The target is the PUA domain of tRNA-guanine(15) transglycosylase from Methanococcus maripaludis.

Target sequence: KYRIVIDSSVEEYARAGKSVYSKFVKDCDPELRPFEEVLVVNSDDELLAYGTTILNGRELMEFDYGVAVTLRGGLK

Starting antibody Fv, numbered sequentially along each chain: VH: QVQLVQSGAEVKKPGASVKVSCKGSGYTFTDHFIHWVRQAPGQRLEWIGEIYPGDGEAKYNQKFKGRVTLTVDISASTAYMELSSLRSEDTAVYYCARMEIGPVPYLDIWGQGTLVTVSS VL: DVVMTQSPLSLPVTPGEPASISCRSSQSLLVSSGLNFLNWYLQKPGQSPQLLIYGASNRASGVPDRFSGSGSGTDFTLKISRVEAEDVGVYYCMQGLKLPITFGQGTKVEIK

Predicted structure:
């Protein structure tokens, strides 16, 4: 599965299954497409949540707003 | 209920600074961007900048570069906008607004507005 | 900056009649998932702006169903099926895709 790396400041949001803004995406494959299955990790590659992208990889890296991933589960 | 309450009207002379407060209540303050938008008499809405209270990071409209500072006091659930080197064209109603968390970015709750009058 | 252009800028209407407001953006507001980052606000006299429509076509909570939004990409329309006295004010479109966030000029709707 593709990975999306998010900022550590919002780890608790991701673990709780809460949506996070695209602003907090620190890294992802720019070729990601919307509606792709992804793992949400922190900078230490720790699994935080999983779900489906809403934006493509370039949009995720460029935009501040919008939900990066529709989460199906967090690791609380 | 969710609301944003702003500080009262200000009258300033050119060259002065103004600091407008915006207190949020009824929601988790650190979850939402706060945006600042102004409206000069008879003019369209103009975006000033935004701040995310969760990390204190602000971004600004380049039109105001160097004159505006956005800050937050998390313990008081209050955002602040400070505008310096005031000119007569800065006379406007200044609004704070909350951005809803969702796939589409929109401003769902607005403060009541703060009139700032700059006159010599 | 993304330029938002509204027409008409002034729209006198007779109560009970339909109204239509156009908004065009200088860049596409359509993102890869099919969402449009275009919103509509109403500013009633003496009040703060209030959200009417988000994502081009979704009514905000509490907004009457006589308001509808349509369009995609660069061309958007707000329609009021039957204008009521409480609908007077200035309508703005807003784009949330790129900074700085920008608004249209506003369309003043008033009863004639």
């Amino acid at each position: 599965k593709y990975r999306i790396v998010i900022d550590s400041s919002v780890e608790e949001y991701a673990r709780a299954g809460k949506s996070v803004y695209s602003k907090f995406v620190k890294d992802c494959d720019p070729e990601l497409r919307p509606f792709e299955e992804v793992l949400v990790v922190n900078s230490d590659d720790e699994l935080l949540a999983y779900g489906t992208t809403i934006l493509n990889g370039r949009e995720l890296m460029e935009f501040d707003y919008g939900v990066a991933v529709t989460l199906r589960g967090g690791l609380k | 209920q969710v609301q944003l309450v702003q500080s009262g009207a200000e009258v300033k002379k050119p060259g002065a600074s103004v600091k407008v407060s915006c207190k949020g209540s009824g929601y988790t303050f650190t979850d939402h961007f706060i945006h600042w938008v102004r409206q000069a008499p008879g003019q369209r809405l103009e975006w000033i900048g935004e701040i995310y209270p969760g990390d204190g990071e602000a971004k600004y409209n380049q039109k105001f570069k160097g004159r505006v500072t956005l800050t937050v006091d998390i313990s008081a659930s209050t955002a602040y906008m400070e505008l310096s080197s005031l000119r007569s064209e800065d006379t406007a109603v200044y609004y704070c607004a909350r951005m809803e968390i969702g796939p589409v970015p929109y401003l769902d709750i607005w403060g009541q507005g703060t009139l700032v009058t700059v006159s010599s | 900056d993304v330029v938002m252009t509204q027409s008409p800028l002034s729209l006198p209407v007779t109560p009970g009649e339909p109204a239509s407001i156009s908004c065009r953006s200088s860049q596409s507001l359509l993102v890869s998932s099919g969402l449009n980052f275009l919103n509509w606000y109403l500013q009633k006299p003496g009040q703060s702006p209030q959200l009417l429509i988000y994502g081009a076509s979704n009514r905000a909570s509490g907004v009457p169903d006589r308001f509808s939004g349509s369009g995609s990409g660069t061309d958007f329309t707000l329609k009021i099926s039957r204008v009521e006295a409480e609908d007077v004010g200035v309508y703005y479109c807003m784009q949330g895709l790129k900074l700085p966030i920008t608004f249209g000029q506003g369309t003043k709707v008033e009863i004639k």

All structures here, and all verdicts on whether binding rises, falls or holds, are computed rather than measured.

Q: VH T30 grazes target Y13, VH I101 rests on target Y21, and VH P105 on target Y65. What do VH T30F, I101W and P105S do?

A: Predicted binding is about level, so the starting design remains the incumbent, the best so far. The tryptophan spreads over target S19, V20, Y21 and V67 and hydrogen-bonds to Y21, while the serine keeps Y65. Lost VL contacts with target F63 may offset this.

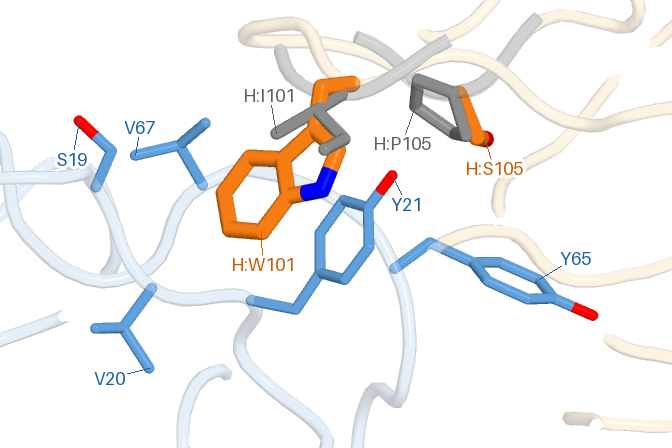
VH I101W and P105S near target Y21, Y65 and V67, with old side chains gray, new ones orange and target residues blue. Dashes in these pictures mark polar contacts in a single prediction; the discussion ignores those that don't recur across predictions.

Q: VL F37 and L97 both lie against target F63. How do VL F37Y and L97T fare?

A: There is no clear predicted change, and the incumbent stays. The tyrosine holds target F63, perhaps covering for the smaller threonine, which only brushes it.

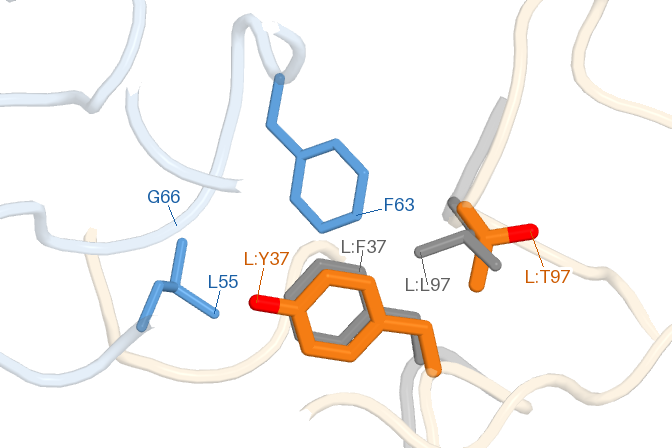
VL F37Y and L97T beside target L55, F63 and G66.

Q: VL S33 contacts target F35 and I54 and hydrogen-bonds to the I54 backbone, while VL F37 meets target F63. What follows from VL S33L and F37V?

A: A large predicted loss. The antibody cannot be placed reliably, so its contacts are unknown. Leucine lacks serine's hydroxyl and valine has less reach than phenylalanine, and either could matter.

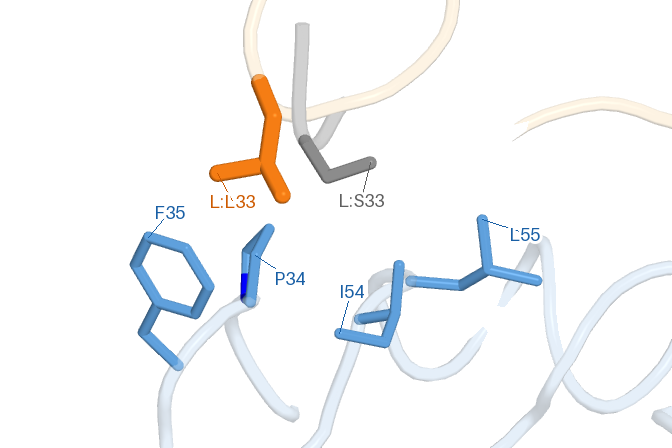
VL S33L with target P34, F35, I54 and L55.

Q: VH I101 touches target Y21, and VH G102 pairs backbone to backbone with target V67. What about VH I101Q and G102E?

A: This is a better predicted binder and becomes the incumbent. The glutamine keeps target Y21, adds Y65 and hydrogen-bonds to the G66 backbone. The glutamate lies against target V67 without the old backbone bond. An amide may suit a site that mixes aromatic rings with exposed backbone, though the two substitutions are not separated here.

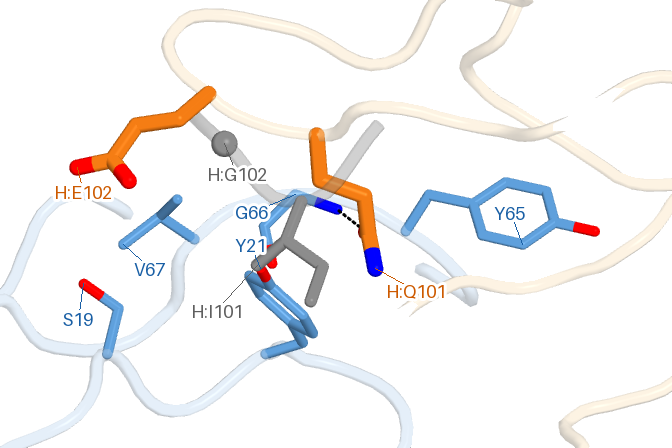
VH I101Q and G102E among target Y21, Y65, G66 and V67.

Q: VH E102 sits against target V67, and VL V31 against target L55 and F63. How do VH E102N and VL V31S compare?

A: They bring a predicted loss. The asparagine retains target V67, but the serine only skims L55, E59 and F63. Thinner hydrophobic contact is a plausible cause, as is removal of the glutamate's charge.

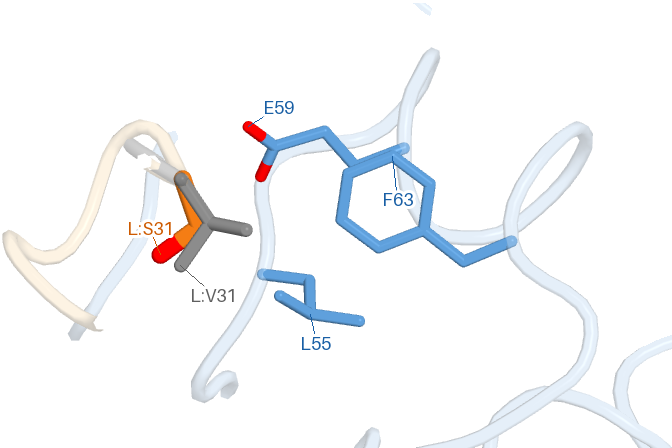
VL V31S near target L55, E59 and F63.

Q: VH T30 lightly touches target Y13, and VH E57 forms a salt bridge with target K23. What comes of VH T30F and E57W?

A: The design is a poorer predicted binder. Neither ring finds a stable partner, so the salt bridge appears to be given up for nothing.

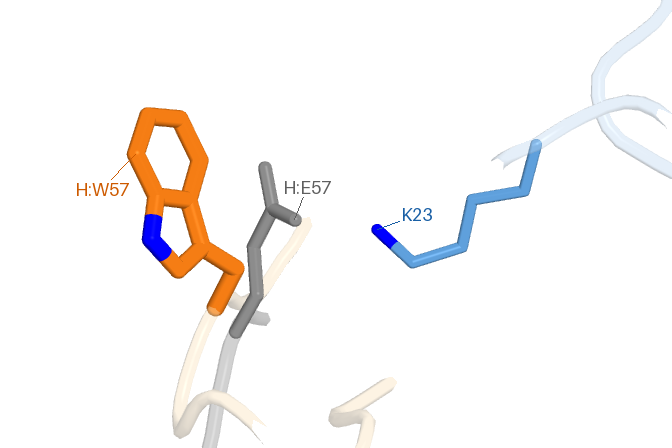
VH E57W beside target K23.

Q: VH Y52 leans on target K23 and F24, and VH M99 on target Y65. What happens with VH Y52I and M99F?

A: A loss is predicted. The isoleucine keeps only target F24. The phenylalanine meets target Y65, but VH F33 and H35 lose it, suggesting that the rigid ring disturbs the pocket around that tyrosine.

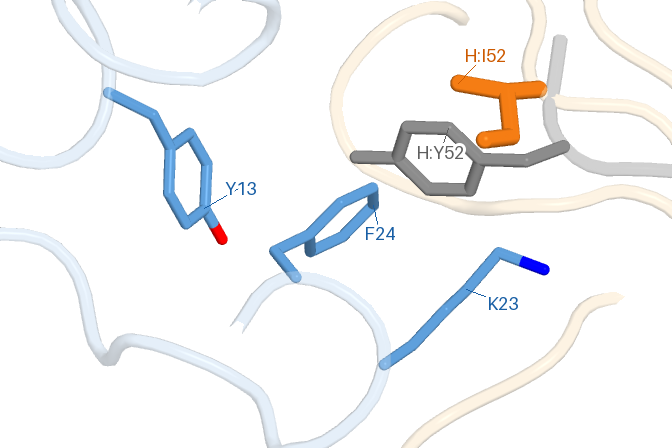
VH Y52I with target Y13, K23 and F24.

Q: VH M99 contacts target Y65, VL S33 target F35 and I54, and VL L99 target D64 and Y65. What is the effect of VH M99V with VL S33G and L99Y?

A: It makes a far poorer predicted binder, with no trustworthy model of the complex. Both designs so far that replace VL S33 fare badly, hinting that its bond to the target I54 backbone matters, but neither isolates it.

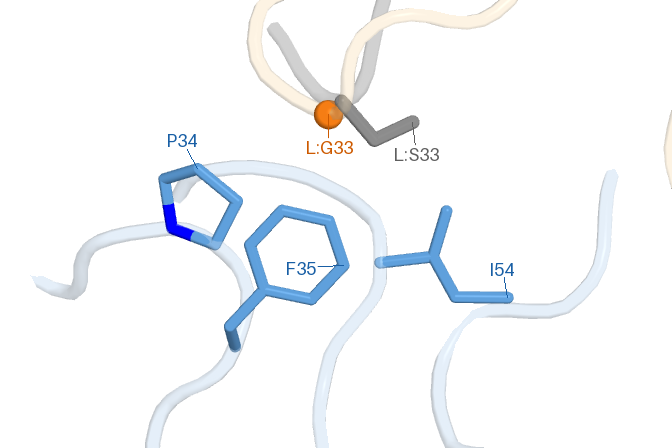
VL S33G near target P34, F35 and I54.

Q: VL S32 nestles against target P34 and N56, hydrogen-bonding to the N56 backbone and to E59. What does VL S32A do alone?

A: Predicted binding is essentially unchanged, and the incumbent keeps its serine. Alanine loses the hydroxyl's bonds but still touches target P34 and N56 and bonds to E59 through its own backbone. Fit and backbone position seem to matter more than the hydroxyl.

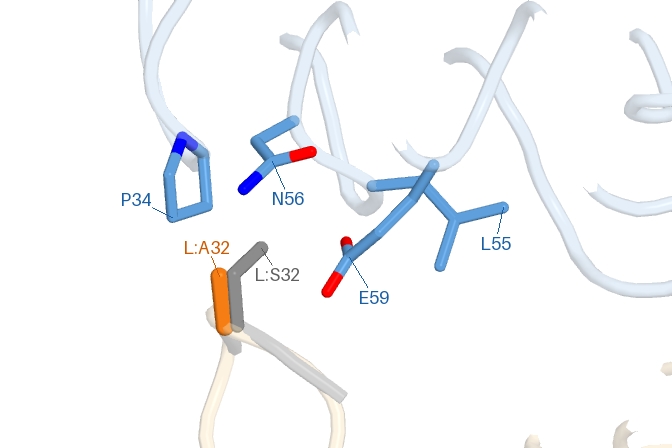
VL S32A among target P34, N56 and E59.

Q: VL V31 touches target L55 and F63, and VL L97 also touches F63. How do VL V31Y and L97Y perform?

A: The result is a predicted loss. VL Y31 keeps only target L55, and VL Y97 keeps target F63. Nearby, VL S33 loses its hold on target I54, hydrogen bond included, so the added bulk may displace that loop.

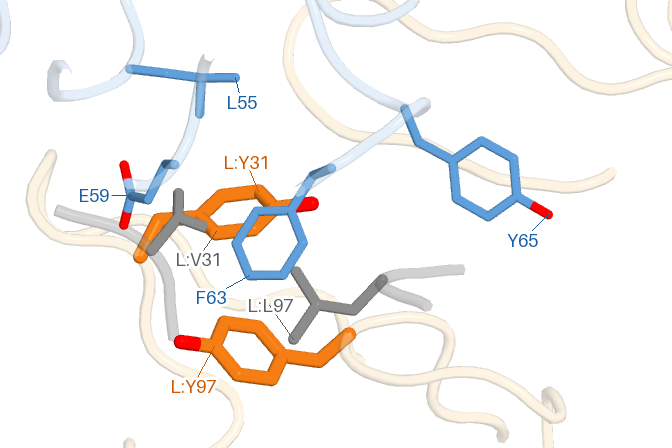
VL V31Y and L97Y beside target L55, F63 and Y65.

Q: VH Q101 contacts target Y21 and Y65 and bonds to the G66 backbone. What does VH Q101E change?

A: It gives a poorer predicted binder. Glutamate retains target Y21 and the G66 bond but loses Y65. Since the shapes are nearly identical, the likely cost is placing a negative charge among aromatic rings, where it must shed water.

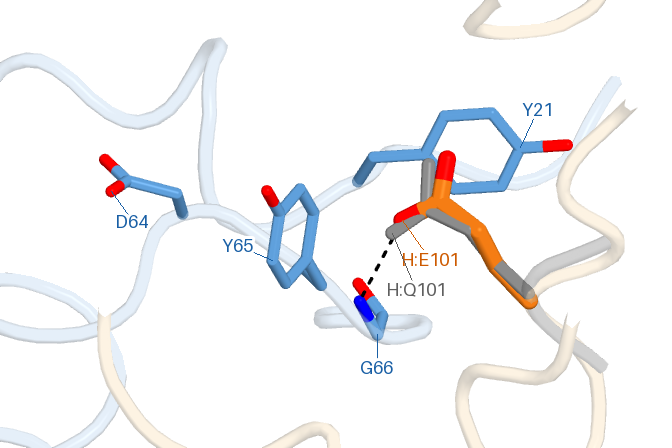
VH Q101E with target Y21, D64, Y65 and G66.

Q: VH M99 rests on target Y65, VL G96 grazes it, and VH Q101 engages target Y21, Y65 and G66. What about VH M99I and Q101F with VL G96F?

A: Together they produce a predicted loss. VH I99 keeps target Y65, while VL F96 still hardly reaches it. VH F101 covers target Y21, G66 and V67 without the hydrogen bond, and VH E57 loses its salt bridge to target K23. These missing polar contacts may outweigh the new nonpolar ones.

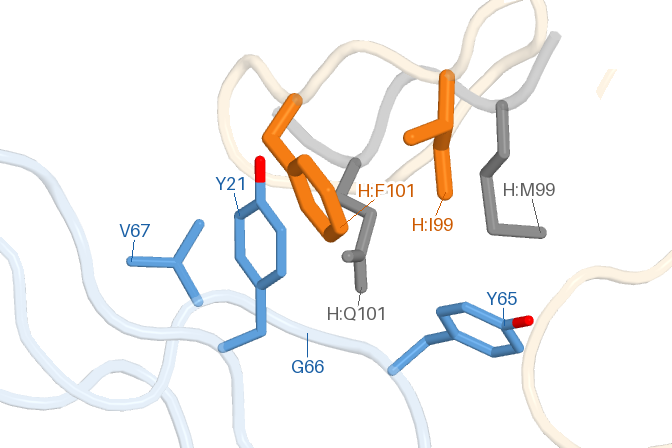
VH Q101F and M99I near target Y21, Y65, G66 and V67.

Q: VH F33, VH H35 and VL L99 surround target Y65, the phenylalanine also touching target K23 and the leucine target D64. What results from VH F33W and H35V with VL L99Y?

A: A poorer predicted binder. The new tyrosine keeps the leucine's contacts and hydrogen-bonds to target K23 and D64. However, the tryptophan shifts to target Y21, K23 and F24, and the valine has no lasting contact. Opening the enclosure around target Y65 may cost more than the new bonds return.

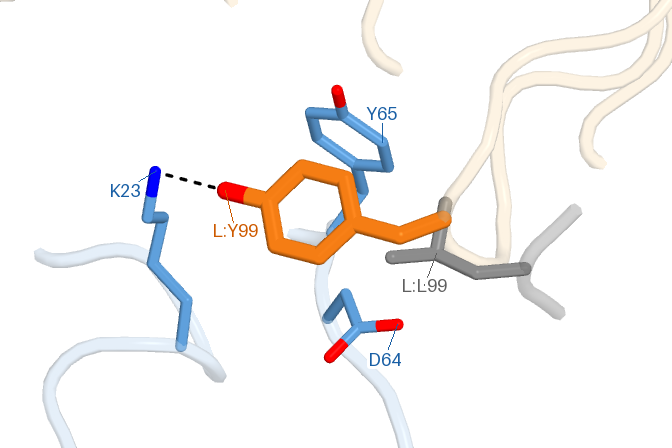
VL L99Y beside target K23, D64 and Y65.

Q: VH E57 pairs with target K23, VL F37 now touches target G66, and VL L99 meets target D64 and Y65. How does VH E57K fare with VL F37Y and L99A?

A: A gain is predicted, and all three enter the incumbent. The lysine only brushes target D7, while VH E50 takes over the salt bridge to target K23. The tyrosine keeps target G66, and the alanine touches Y65 and bonds through its backbone to D64. The rearranged polar contacts may explain the gain, but no single substitution can be credited.

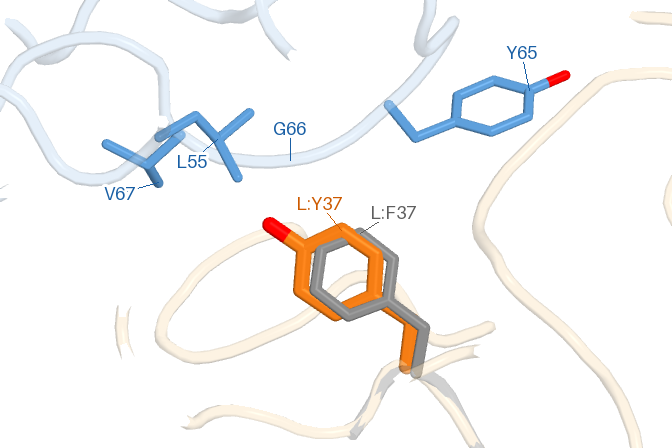
VL F37Y with target L55, Y65, G66 and V67.

Q: VH Q101 touches target Y21 and bonds to the G66 backbone, and VL V31 contacts target L55 and F63. What do VH Q101L and VL V31K do?

A: The predicted loss is large, and no dependable binding arrangement emerges. Possibly leucine's inability to form the side-chain hydrogen bond compounds the cost of a long, charged lysine at a hydrophobic patch.

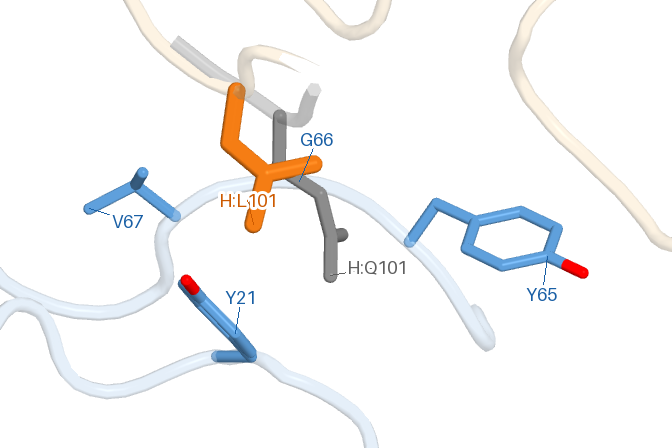
VH Q101L near target Y21, Y65 and G66.

Q: VL L97 lies on target F63 and shares a backbone hydrogen bond with target D64. What does VL L97T do by itself?

A: It yields a slight predicted gain and is carried forward. Threonine preserves those contacts and adds a backbone bond with target Y65, perhaps because a smaller side chain lets the loop settle closer. It made no clear difference earlier alongside VL F37Y, so its surroundings seem to count.

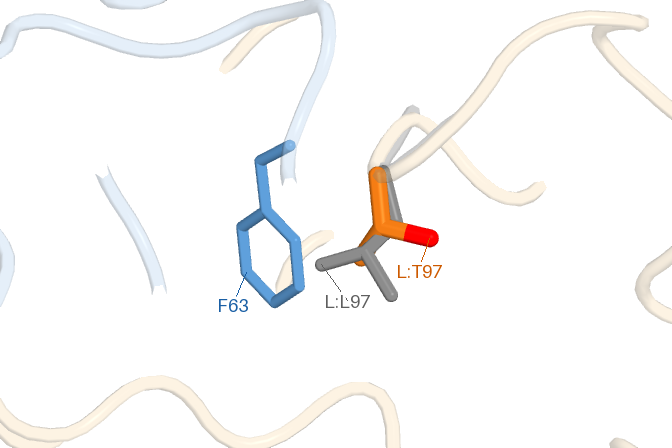
VL L97T beside target F63.

Q: VH E50 forms a salt bridge with target K23 and both touches and hydrogen-bonds to target Y65, while VH E102 meets target V67. What comes of VH E50N and E102Q?

A: This design is a poorer predicted binder. The asparagine keeps only the bond to target Y65, and the glutamine retains V67 and adds a bond to S19. Leaving target K23 without its acidic partner is a likely cause.

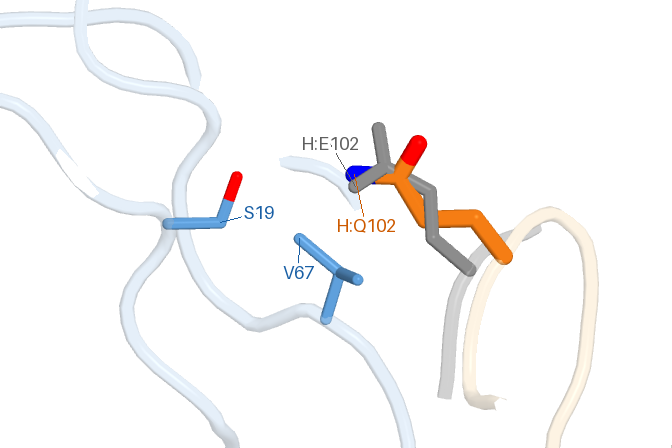
VH E102Q with target S19 and V67.

Q: VL V31 contacts target L55 and F63, and VL I101 contacts target Y65. How do VL V31T and I101L compare?

A: They make a better predicted binder, the new incumbent. The threonine keeps target L55, the leucine keeps Y65, and F63 passes to VL Y37. VL K98 loses a salt bridge with target E62, so the contacts do not readily explain the gain.

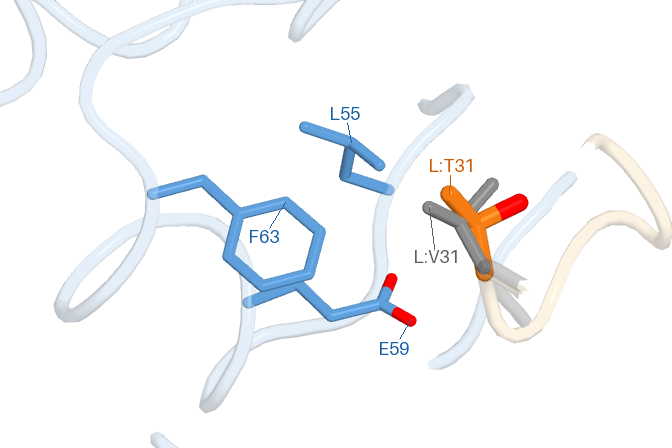
VL V31T near target L55, E59 and F63.

Q: VH D31 forms a salt bridge with target K18, and VH Y52 rests on target F24. What happens with VH D31E and Y52F?

A: The pair gives a predicted gain, and both are kept. The longer glutamate lies along target K18 while preserving the bridge, and the phenylalanine reaches target Y13 as well as F24. Broader nonpolar contact from either could be responsible.

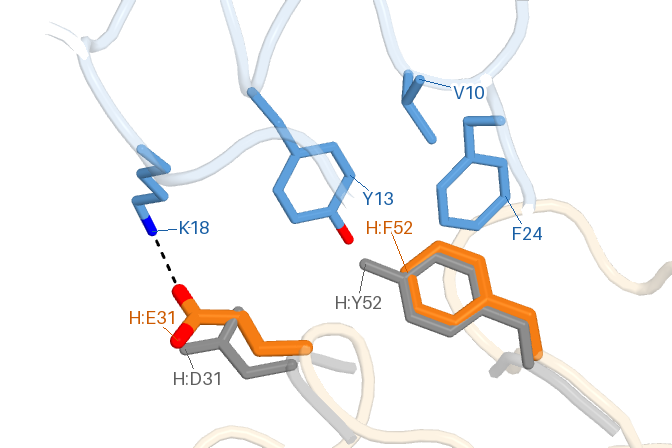
VH Y52F and D31E among target Y13, K18 and F24.

This incumbent is the best design overall and a far better predicted binder than the start. It carries VH D31E, Y52F, E57K, I101Q and G102E, with VL V31T, F37Y, L97T, L99A and I101L.

Final sequence: VH: QVQLVQSGAEVKKPGASVKVSCKGSGYTFTEHFIHWVRQAPGQRLEWIGEIFPGDGKAKYNQKFKGRVTLTVDISASTAYMELSSLRSEDTAVYYCARMEQEPVPYLDIWGQGTLVTVSS VL: DVVMTQSPLSLPVTPGEPASISCRSSQSLLTSSGLNYLNWYLQKPGQSPQLLIYGASNRASGVPDRFSGSGSGTDFTLKISRVEAEDVGVYYCMQGTKAPLTFGQGTKVEIK

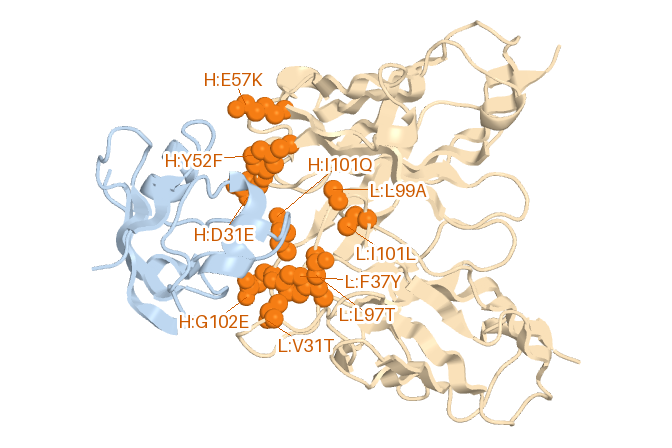
The whole final complex, with the target pale blue, the binder pale orange and side chains that differ from the start as orange spheres.

The predictions favor enclosing target Y65 with VH H35, E50, M99 and P105 and VL L101, while compact residues at VL 97 and 99 offer backbone bonds to the target's D64–Y65 stretch. They favor a neutral amide at VH 101 for target Y21 and G66, and acids at VH 50 and 31 for target K23 and K18. Aromatic rings suit VH 33 and 52, against target F24, and VL 37, against target F63. Small residues at VL 31 to 33 fit the surface around target P34, I54 and L55: threonine or valine at 31, serine or alanine at 32, and serine at 33.

The predictions disfavor a negative charge at VH 101. On the less certain evidence of combined substitutions, they also argue against bulky side chains at VL 31, tyrosine at VL 99, replacing VL S33 or VH M99, and leaving target K23 without an acidic partner.